A glycine sits in a surface loop of the target, a C_GCAxxG_C_C family protein from Ruminococcus, and with no side chain to cover it, its backbone lies open to a partner. Facing this loop is a 65-residue helical minibinder.

Target sequence: MKENAIKAAEYHKSGLSCSASVLSAFRNEISLDEKQAVLTAMPMAGGRMTKCGAVLAAEYVIRNKYPDDIAEKKVNDFEKKFISMNKSVICRELKGTGTGKVLRSCRGCVMDSAEILSEIIQDNNV

Starting binder: NKSLKEILAELGYLSAFDFFDYFEDAVDEGDEEAIERFKPLIISEAFREEMKDSDSYKRIVKELQ

The two are predicted to dock like this:
């Protein structure tokens, strides 16, 4: 497991929201301090933007690290990988709201998002 | 003397409902460290006022007390 995936999981265990956990773990990639990362991530949590907050935070990192055309391709790659693992990027579907069938736990979504994001950032260097 | 809103914002939550989902998961998973850490927040008067219409909140608060 990548170092930032470990950090994201530890942030979530300490009480941070899904989105705050991912964004905090990767904050140095886009030059945010910890308070900025948590405040930026706050509206992404709770499924209010439809997508999982961890997914939204990972996409925010991509869109703020790379030029728009490159970022869009990398966001698509991120979502394809996440969906291949978890069947959805939609918060309600992942949590099983209404169906009772959990596809992936919130902690798991944090870990998966951070792992995929780490791979995408490292591929840029190869 | 931080307000509930400020405490929640520092953790990355817009509302008590958002944070209660986290706490419910912690209870379901038996995460005793998280339960003990956040019990004072969950049972606080401000948190109770926001969550007073939630049946799951009422159930969990009974278990904590």
């Amino acid at each position: 497991m990548k170092e930032n995936a470990i950090k994201a999981a530890e942030y979530h265990k300490s009480g941070l929201s899904c989105s705050a956990s991912v964004l905090s773990a990767f904050r140095n990639e886009i030059s945010l301090d910890e308070k900025q990362a948590v405040l930026t991530a706050m509206p992404m949590a709770g499924g209010r933007m439809t997508k999982c907050g961890a997914v939204l935070a990972a996409e925010y990192v991509i869109r703020n690290k790379y030029p728009d055309d490159i970022a869009e391709k990398k966001v698509n790659d991120f979502e394809k990988k996440f969906i291949s693992m978890n069947k959805s990027v939609i918060c309600r579907e992942l949590k099983g709201t209404g169906t009772g069938k959990v596809l992936r736990s919130c902690r798991g979504c944090v870990m998966d998002s951070a792992e995929i994001l780490s791979e995408i950032i490292q591929d840029n260097n190869v | 003397n931080k307000s509930l809103k400020e405490i929640l914002a520092e953790l990355g939550y817009l509302s008590a409902f958002d944070f209660f989902d986290y706490f419910e998961d912690a209870v379901d998973e038996g995460d005793e460290e998280a339960i003990e850490r956040f019990k004072p927040l969950i049972i606080s008067e401000a948190f109770r006022e926001e969550m007073k219409d939630s049946d799951s909140y009422k159930r969990i608060v009974k278990e904590l007390q």

Every structure and every effect on binding described here is computed, not measured. Each trial applies several swaps to the best design so far, at first the starting binder. Residues belong to the binder unless identified as the target's, like that glycine, target G15.

Trial 1 combines A9K, L11R, L14M and D18Y. A9 grazes target V38 and M42, L11 pairs backbones with target S17, L14 rests on target M42, P43 and R48, and D18 forms a salt bridge with that arginine. If these swaps go ahead, the starting design is predicted to remain the better binder. K9 gains packing against target L39 and M42, and R11 and M14 preserve their contacts. Y18 trades the salt bridge for packing on target G46 and R48, a plausible source of the loss.

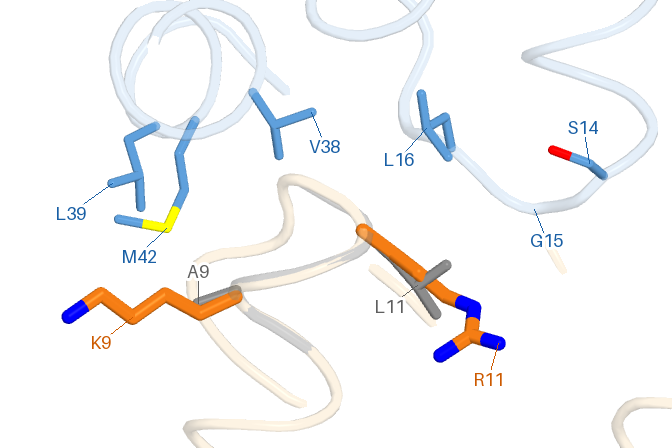
L11R and A9K, with old side chains gray, new ones orange, and target S14, G15, L16, V38, L39 and M42 blue. Each close-up shows one of several predicted models, with close polar atoms joined by dashes; a bond that most other predictions lack is treated as absent in the text.

In trial 2, the binder is changed by A9V, D25L and E33V, at positions that only brush target V38 and M42, C106, and K13, respectively. What follows for predicted binding is severe impairment. V9 settles on target M42 and L25 on target C106, but D21 loses its salt bridge to target K95. The added hydrophobic contact may be poor compensation for removing acids near lysines.

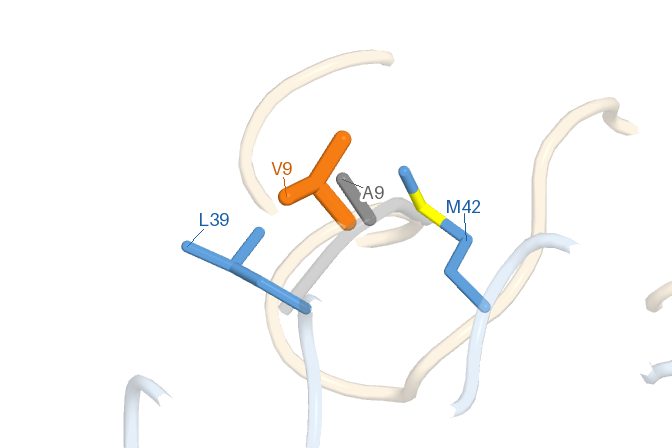
A9V beside target L39 and M42.

Trial 3 makes F19Q, D25E and F38M. F19 skims target G15, D25 skims target C106, and F38 lies against target S14 and G15. From what the model says, the set likely diminishes binding greatly. The binder cannot be placed reliably, so its new contacts are unknown. The two phenylalanines may help support its fold.

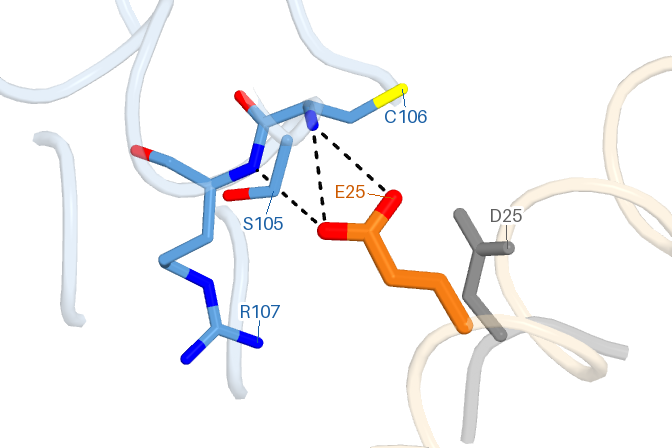
D25E beside target S105, C106 and R107.

Trial 4 alters the stretch where L11 and G12 hydrogen-bond to target S17 through their backbones, and Y13 bonds to the backbone of target G15, L16 and S17. The change is L11S, G12F and Y13Q. The modelled hold on the target is far looser. No dependable binding arrangement emerges, perhaps because a bulky ring in place of glycine crowds this close approach.

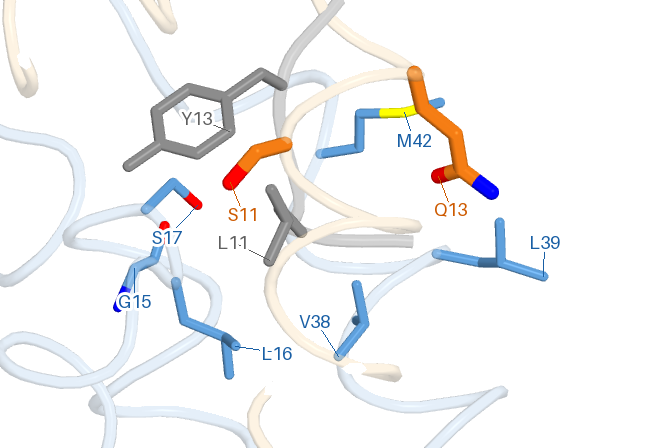
Y13Q and L11S overlaid on the earlier pose, near target G15, L16, S17 and M42.

Trial 5 brings Y13F, D31E and F38K. Y13 and F38 both meet the target around G15, while D31 lightly touches target K13. Introduced into the best design so far, the swaps produce a large predicted loss in binding. The pose is uncertain, but phenylalanine lacks tyrosine's hydrogen-bonding hydroxyl and lysine puts a charge where a ring was. Either could matter.

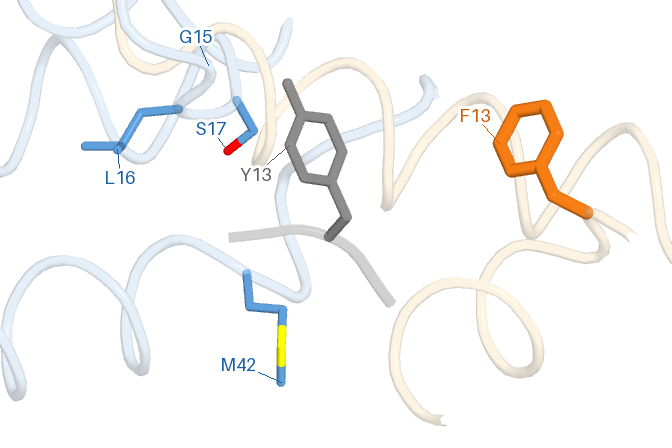
Y13F overlaid on the earlier pose, near target G15, L16, S17 and M42.

Trial 6 combines Y13H, S15T, D25E and A34V. Y13 bonds to the target's glycine loop, S15 and D25 scarcely reach target R48 and C106, respectively, and A34 has no steady contact. If these swaps go ahead, the starting design is expected to be outperformed.

H13 retains hydrogen bonds to the backbone of target G15 and S17, and T15 stays peripheral. E25, a carbon longer than aspartate, lies against target S105 and C106 and bonds to the backbone of target C106 and R107. V34 and E33 now pack against target K13, and R37 shifts its hydrogen bond there from target S14. The extra reach and packing plausibly explain the gain, though no swap can be credited alone. All four are carried forward.

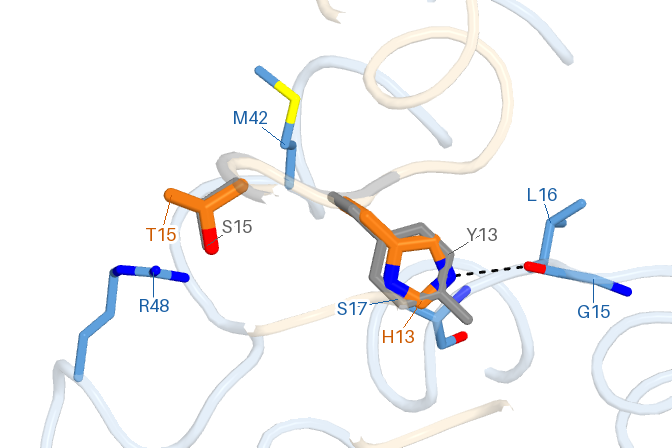
Y13H and S15T beside target G15, L16, S17, M42 and R48.

In trial 7, the binder is changed by A9G, L14E and F38W. A9 now rests on target M42, L14 on target M42 and R48, and F38 on target S14 and G15. What follows for computed binding is no net effect. E14 adds a salt bridge to target R48 and W38 a hydrogen bond to the backbone of target S14, while G9 gives up most of its packing. Gains and losses may cancel, and the swaps are not kept.

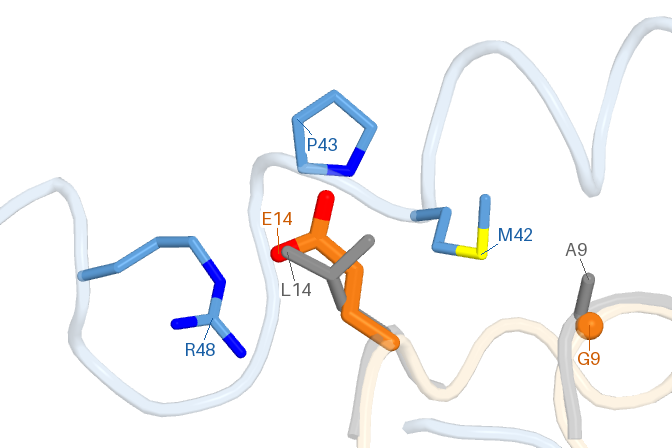
L14E and A9G beside target M42, P43 and R48.

Trial 8 makes H13L, L14D, Y22L and E29T. H13 bonds to the target's glycine loop, and Y22 to the backbone of target H12, K13 and G15. L14 covers target M42 and R48, and E29 grazes target S105. According to the model, binding likely diminishes sharply. No trustworthy pose results. Leucine side chains cannot hydrogen-bond, so two attachments to the target's backbone probably disappear together.

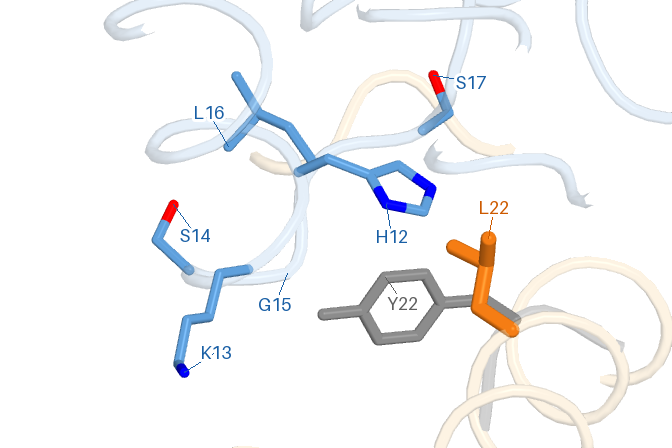
Y22L overlaid on the earlier pose, near target H12 through S17.

In trial 9 the change is Y22I, E29R and F38D, replacing two rings that lie against target G15 and an acid near target S105. The predicted hold is much looser. I22 still touches target H12 but makes none of tyrosine's hydrogen bonds, D38 has no lasting contact, and R29 brings a positive charge close to target R107. Lost bonds, lost packing and repulsion could all contribute.

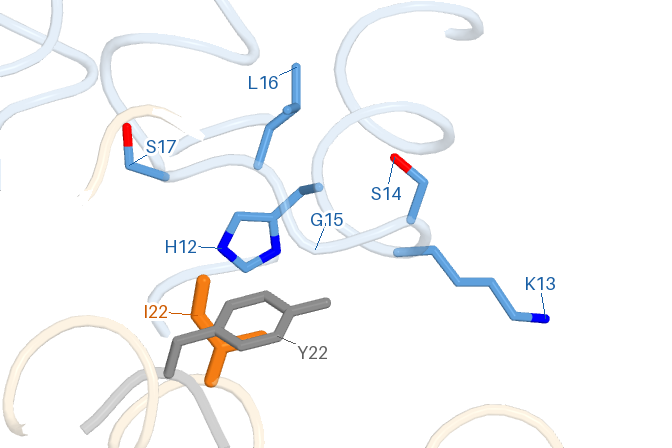
Y22I beside target H12 through S17.

Trial 10 brings L11I, L14N, T15V and E33F. L11 meets target G15 and S17, L14 covers target M42 and R48, T15 brushes that arginine, and E33 forms a salt bridge with target K13. Introduced together, the swaps produce a steep loss in modelled binding. Without a reliable pose, contacts cannot explain it, although phenylalanine could not keep the salt bridge.

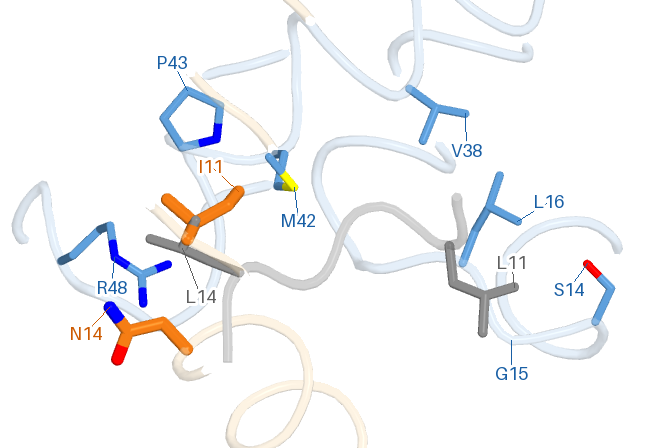
L11I and L14N overlaid on the earlier pose, near target G15, L16, M42 and R48.

Trial 11 combines H13N, E25Q and D31E. H13 and E25 each bond to target backbone, while D31 sits at the edge of target K13 and R107. If these swaps go ahead, the best design so far is predicted to stay well ahead. E31 gains a salt bridge to target R107, but N13 and Q25 lose the backbone bonds. Asparagine may be too short, and glutamine, though as long as glutamate, lacks the charge that suits backbone NH groups.

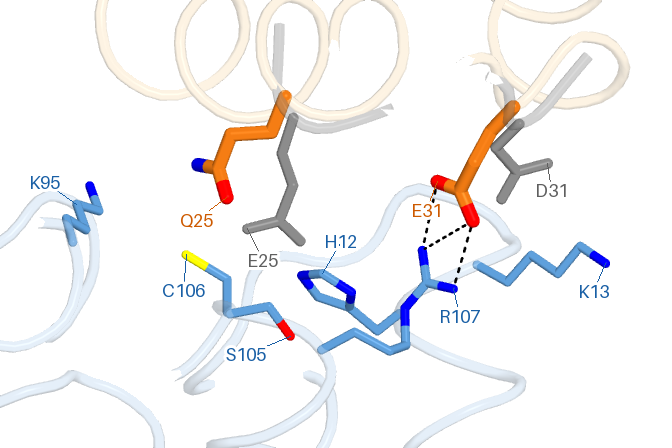
E25Q and D31E beside target K13, S105, C106 and R107.

In trial 12, the binder is changed by L11E, D21L and Y22L. L11 lies along the target's glycine loop, D21 pairs with target K95, and Y22 bonds to target H12, K13 and G15. What follows is a major predicted impairment. The binder finds no convincing placement. Losing the tyrosine is again a suspect, alongside the removal of an acid and the burial of a possible new charge at position 11.

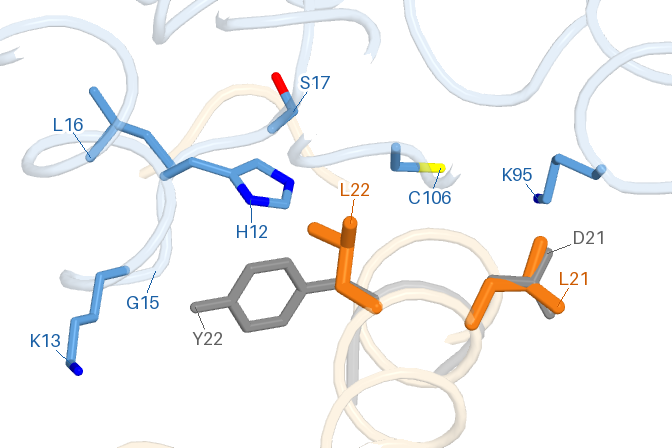
Y22L and D21L overlaid on the earlier pose, near target H12, K13, G15 and K95.

Trial 13 makes F19M, Y22H and E25T. F19 skims target G15, Y22 lies against it, and E25 bonds to target C106 and R107. From what the model says, binding likely falls a long way. M19 stays marginal, H22 keeps a hydrogen bond only to target H12, and T25 loses steady contact. H13 also lets go of the backbone of target S17. Polarity alone seems insufficient at positions 22 and 25 when the side chain is shorter.

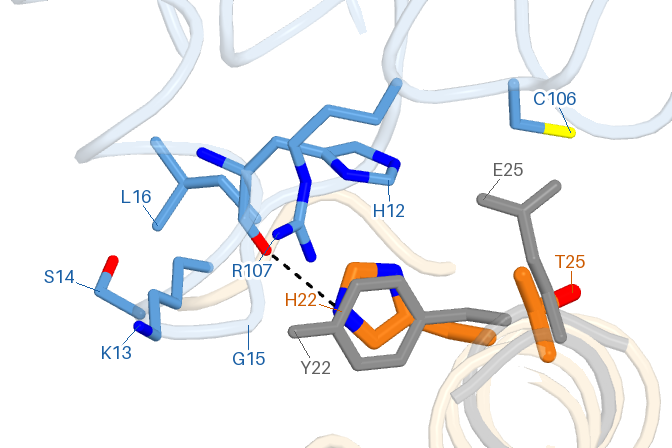
Y22H and E25T beside target H12, K13, G15, C106 and R107.

In trial 14 the change is A9P, E29Q and F38Y. A9 rests on target M42, E29 grazes target S105, and F38 covers target S14 and G15. The computed hold is far looser. The pose is too uncertain to read, but proline lacks the backbone NH that a helix uses and may distort the binder's first helix.

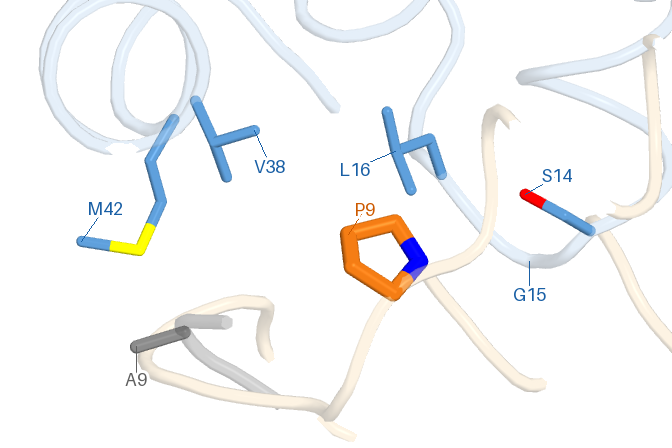
A9P overlaid on the earlier pose, near target G15, L16, V38 and M42.

Trial 15 brings A9F, G12N and E33V, where the old residues contact target M42, S17 and K13, respectively. Introduced into the best design so far, they produce a large predicted loss. F9 spreads over target L39 and M42, and N12 bonds to target S17 while touching target A20, V38 and M42. However, the salt bridge from position 33 is gone, as is the bond from H13 to target S17. The added bulk may nudge the binder's loop out of position, so more contact need not mean a better fit.

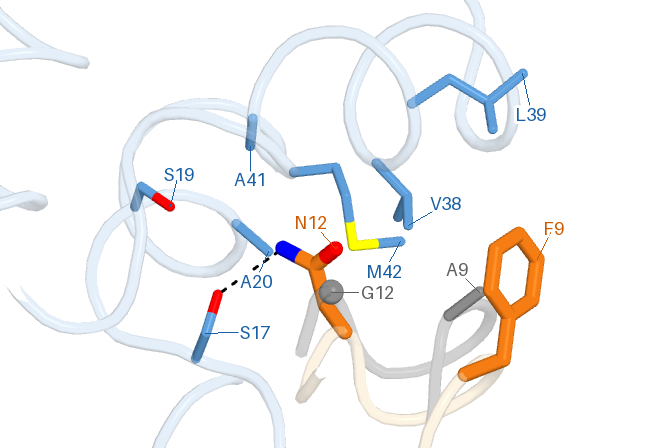
G12N and A9F beside target S17, A20, V38, L39 and M42.

Trial 16 combines H13Y, L14E, D21E and E25D. H13 and E25 bond to target backbone, L14 covers target M42 and R48, and D21 pairs with target K95. If these swaps go ahead, the best design so far is expected to remain the better binder. Y13 recovers its original bonds, and E14 and E21 form salt bridges with target R48 and K95, respectively, but D25 hardly reaches target C106. That shortened acid is the likeliest cause, which suggests that E25 mattered in trial 6.

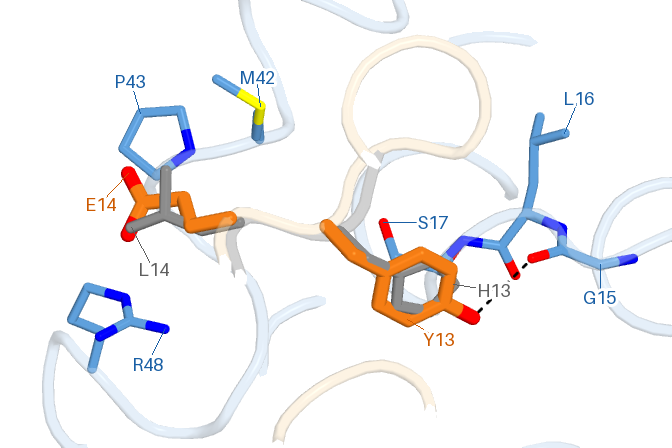
H13Y and L14E beside target G15, L16, S17, M42 and R48.

In trial 17, the binder is changed by L14P, R37K and E63R. L14 rests on target M42 and R48, R37 bonds to the backbone of target K13, and E63 has no steady contact. What follows for predicted binding is enhancement. P14 keeps leucine's partners and adds target A45, K37 bonds to the backbone of target S14, and R63 stays off the interface. Proline may stiffen the binder's loop in a useful shape, though its effect is not isolated. All three swaps are carried forward.

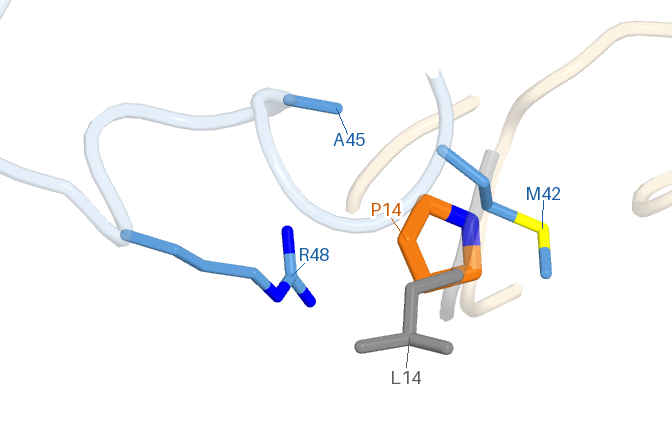
L14P beside target M42, A45 and R48.

Trial 18 makes E10L, L11H and G12L. E10 brushes target V38, L11 lies against target G15 and L16, and both L11 and G12 bond to target S17. The model indicates that binding likely diminishes greatly. It offers no secure pose. As with phenylalanine and asparagine earlier, a side chain at position 12 may disturb a turn suited to glycine.

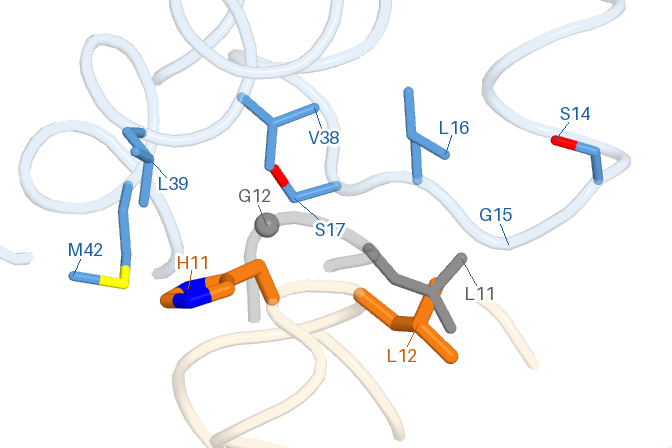
L11H and G12L beside target G15, L16, S17, V38 and M42.

In trial 19 the change is L11N, H13F and E25D. L11 and H13 engage the target's glycine loop, and E25 the backbone of target C106 and R107. The predicted hold is much looser. N11 preserves leucine's contacts, F13 packs against target L16 and S17 without hydrogen bonds, and D25 turns to target K95. A9 also loses its packing on target M42. A new salt bridge apparently cannot replace the lost bonds to backbone.

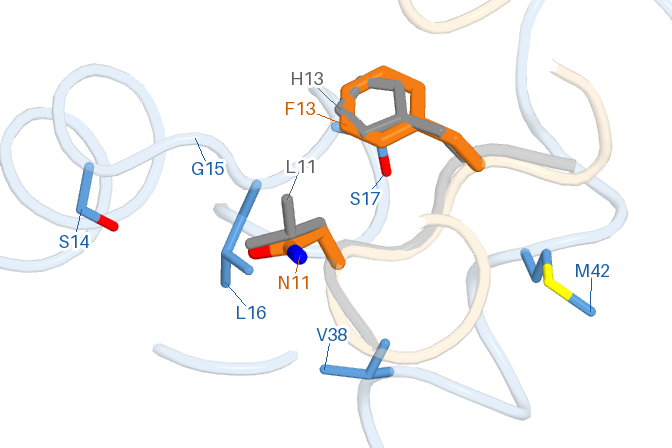
L11N and H13F beside target G15, L16, S17 and M42.

The best design overall comes from trial 17 and is predicted to bind far better than the start, with a confidently modelled interface. It carries Y13H, L14P, S15T, D25E, A34V, R37K and E63R.

Final binder: NKSLKEILAELGHPTAFDFFDYFEEAVDEGDEEVIEKFKPLIISEAFREEMKDSDSYKRIVKRLQ

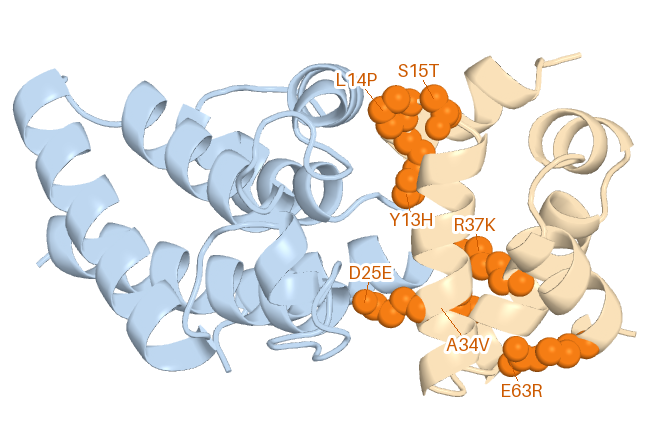
The final complex, with the target pale blue, the binder pale orange, and side chains that differ from the start as orange spheres.

The predictions favor a binder that hydrogen-bonds to this target's exposed backbone, although every positional preference is inferred from grouped swaps. At the center, they favor backbone pairing from position 11, glycine at 12, a hydrogen-bonding ring such as histidine or tyrosine at 13, and tyrosine at 22. Together these engage target H12 through S17. At 25 they favor glutamate, with the length and charge to bond to the backbone of target C106 and R107.

Around this center, the favored design packs compact side chains against the target: alanine at 9 and proline at 14 on target M42, and valine at 34 on target K13. An aromatic ring at 38 covers target S14 and G15, and acids at 18, 31 and 33 meet the positive charges of target R48, K13 and R107. The predictions disfavor bulk at 12, nonpolar side chains at 13, shorter or nonpolar ones at 22 and 25, a charge at 38, and giving up backbone hydrogen bonds for extra packing or another salt bridge.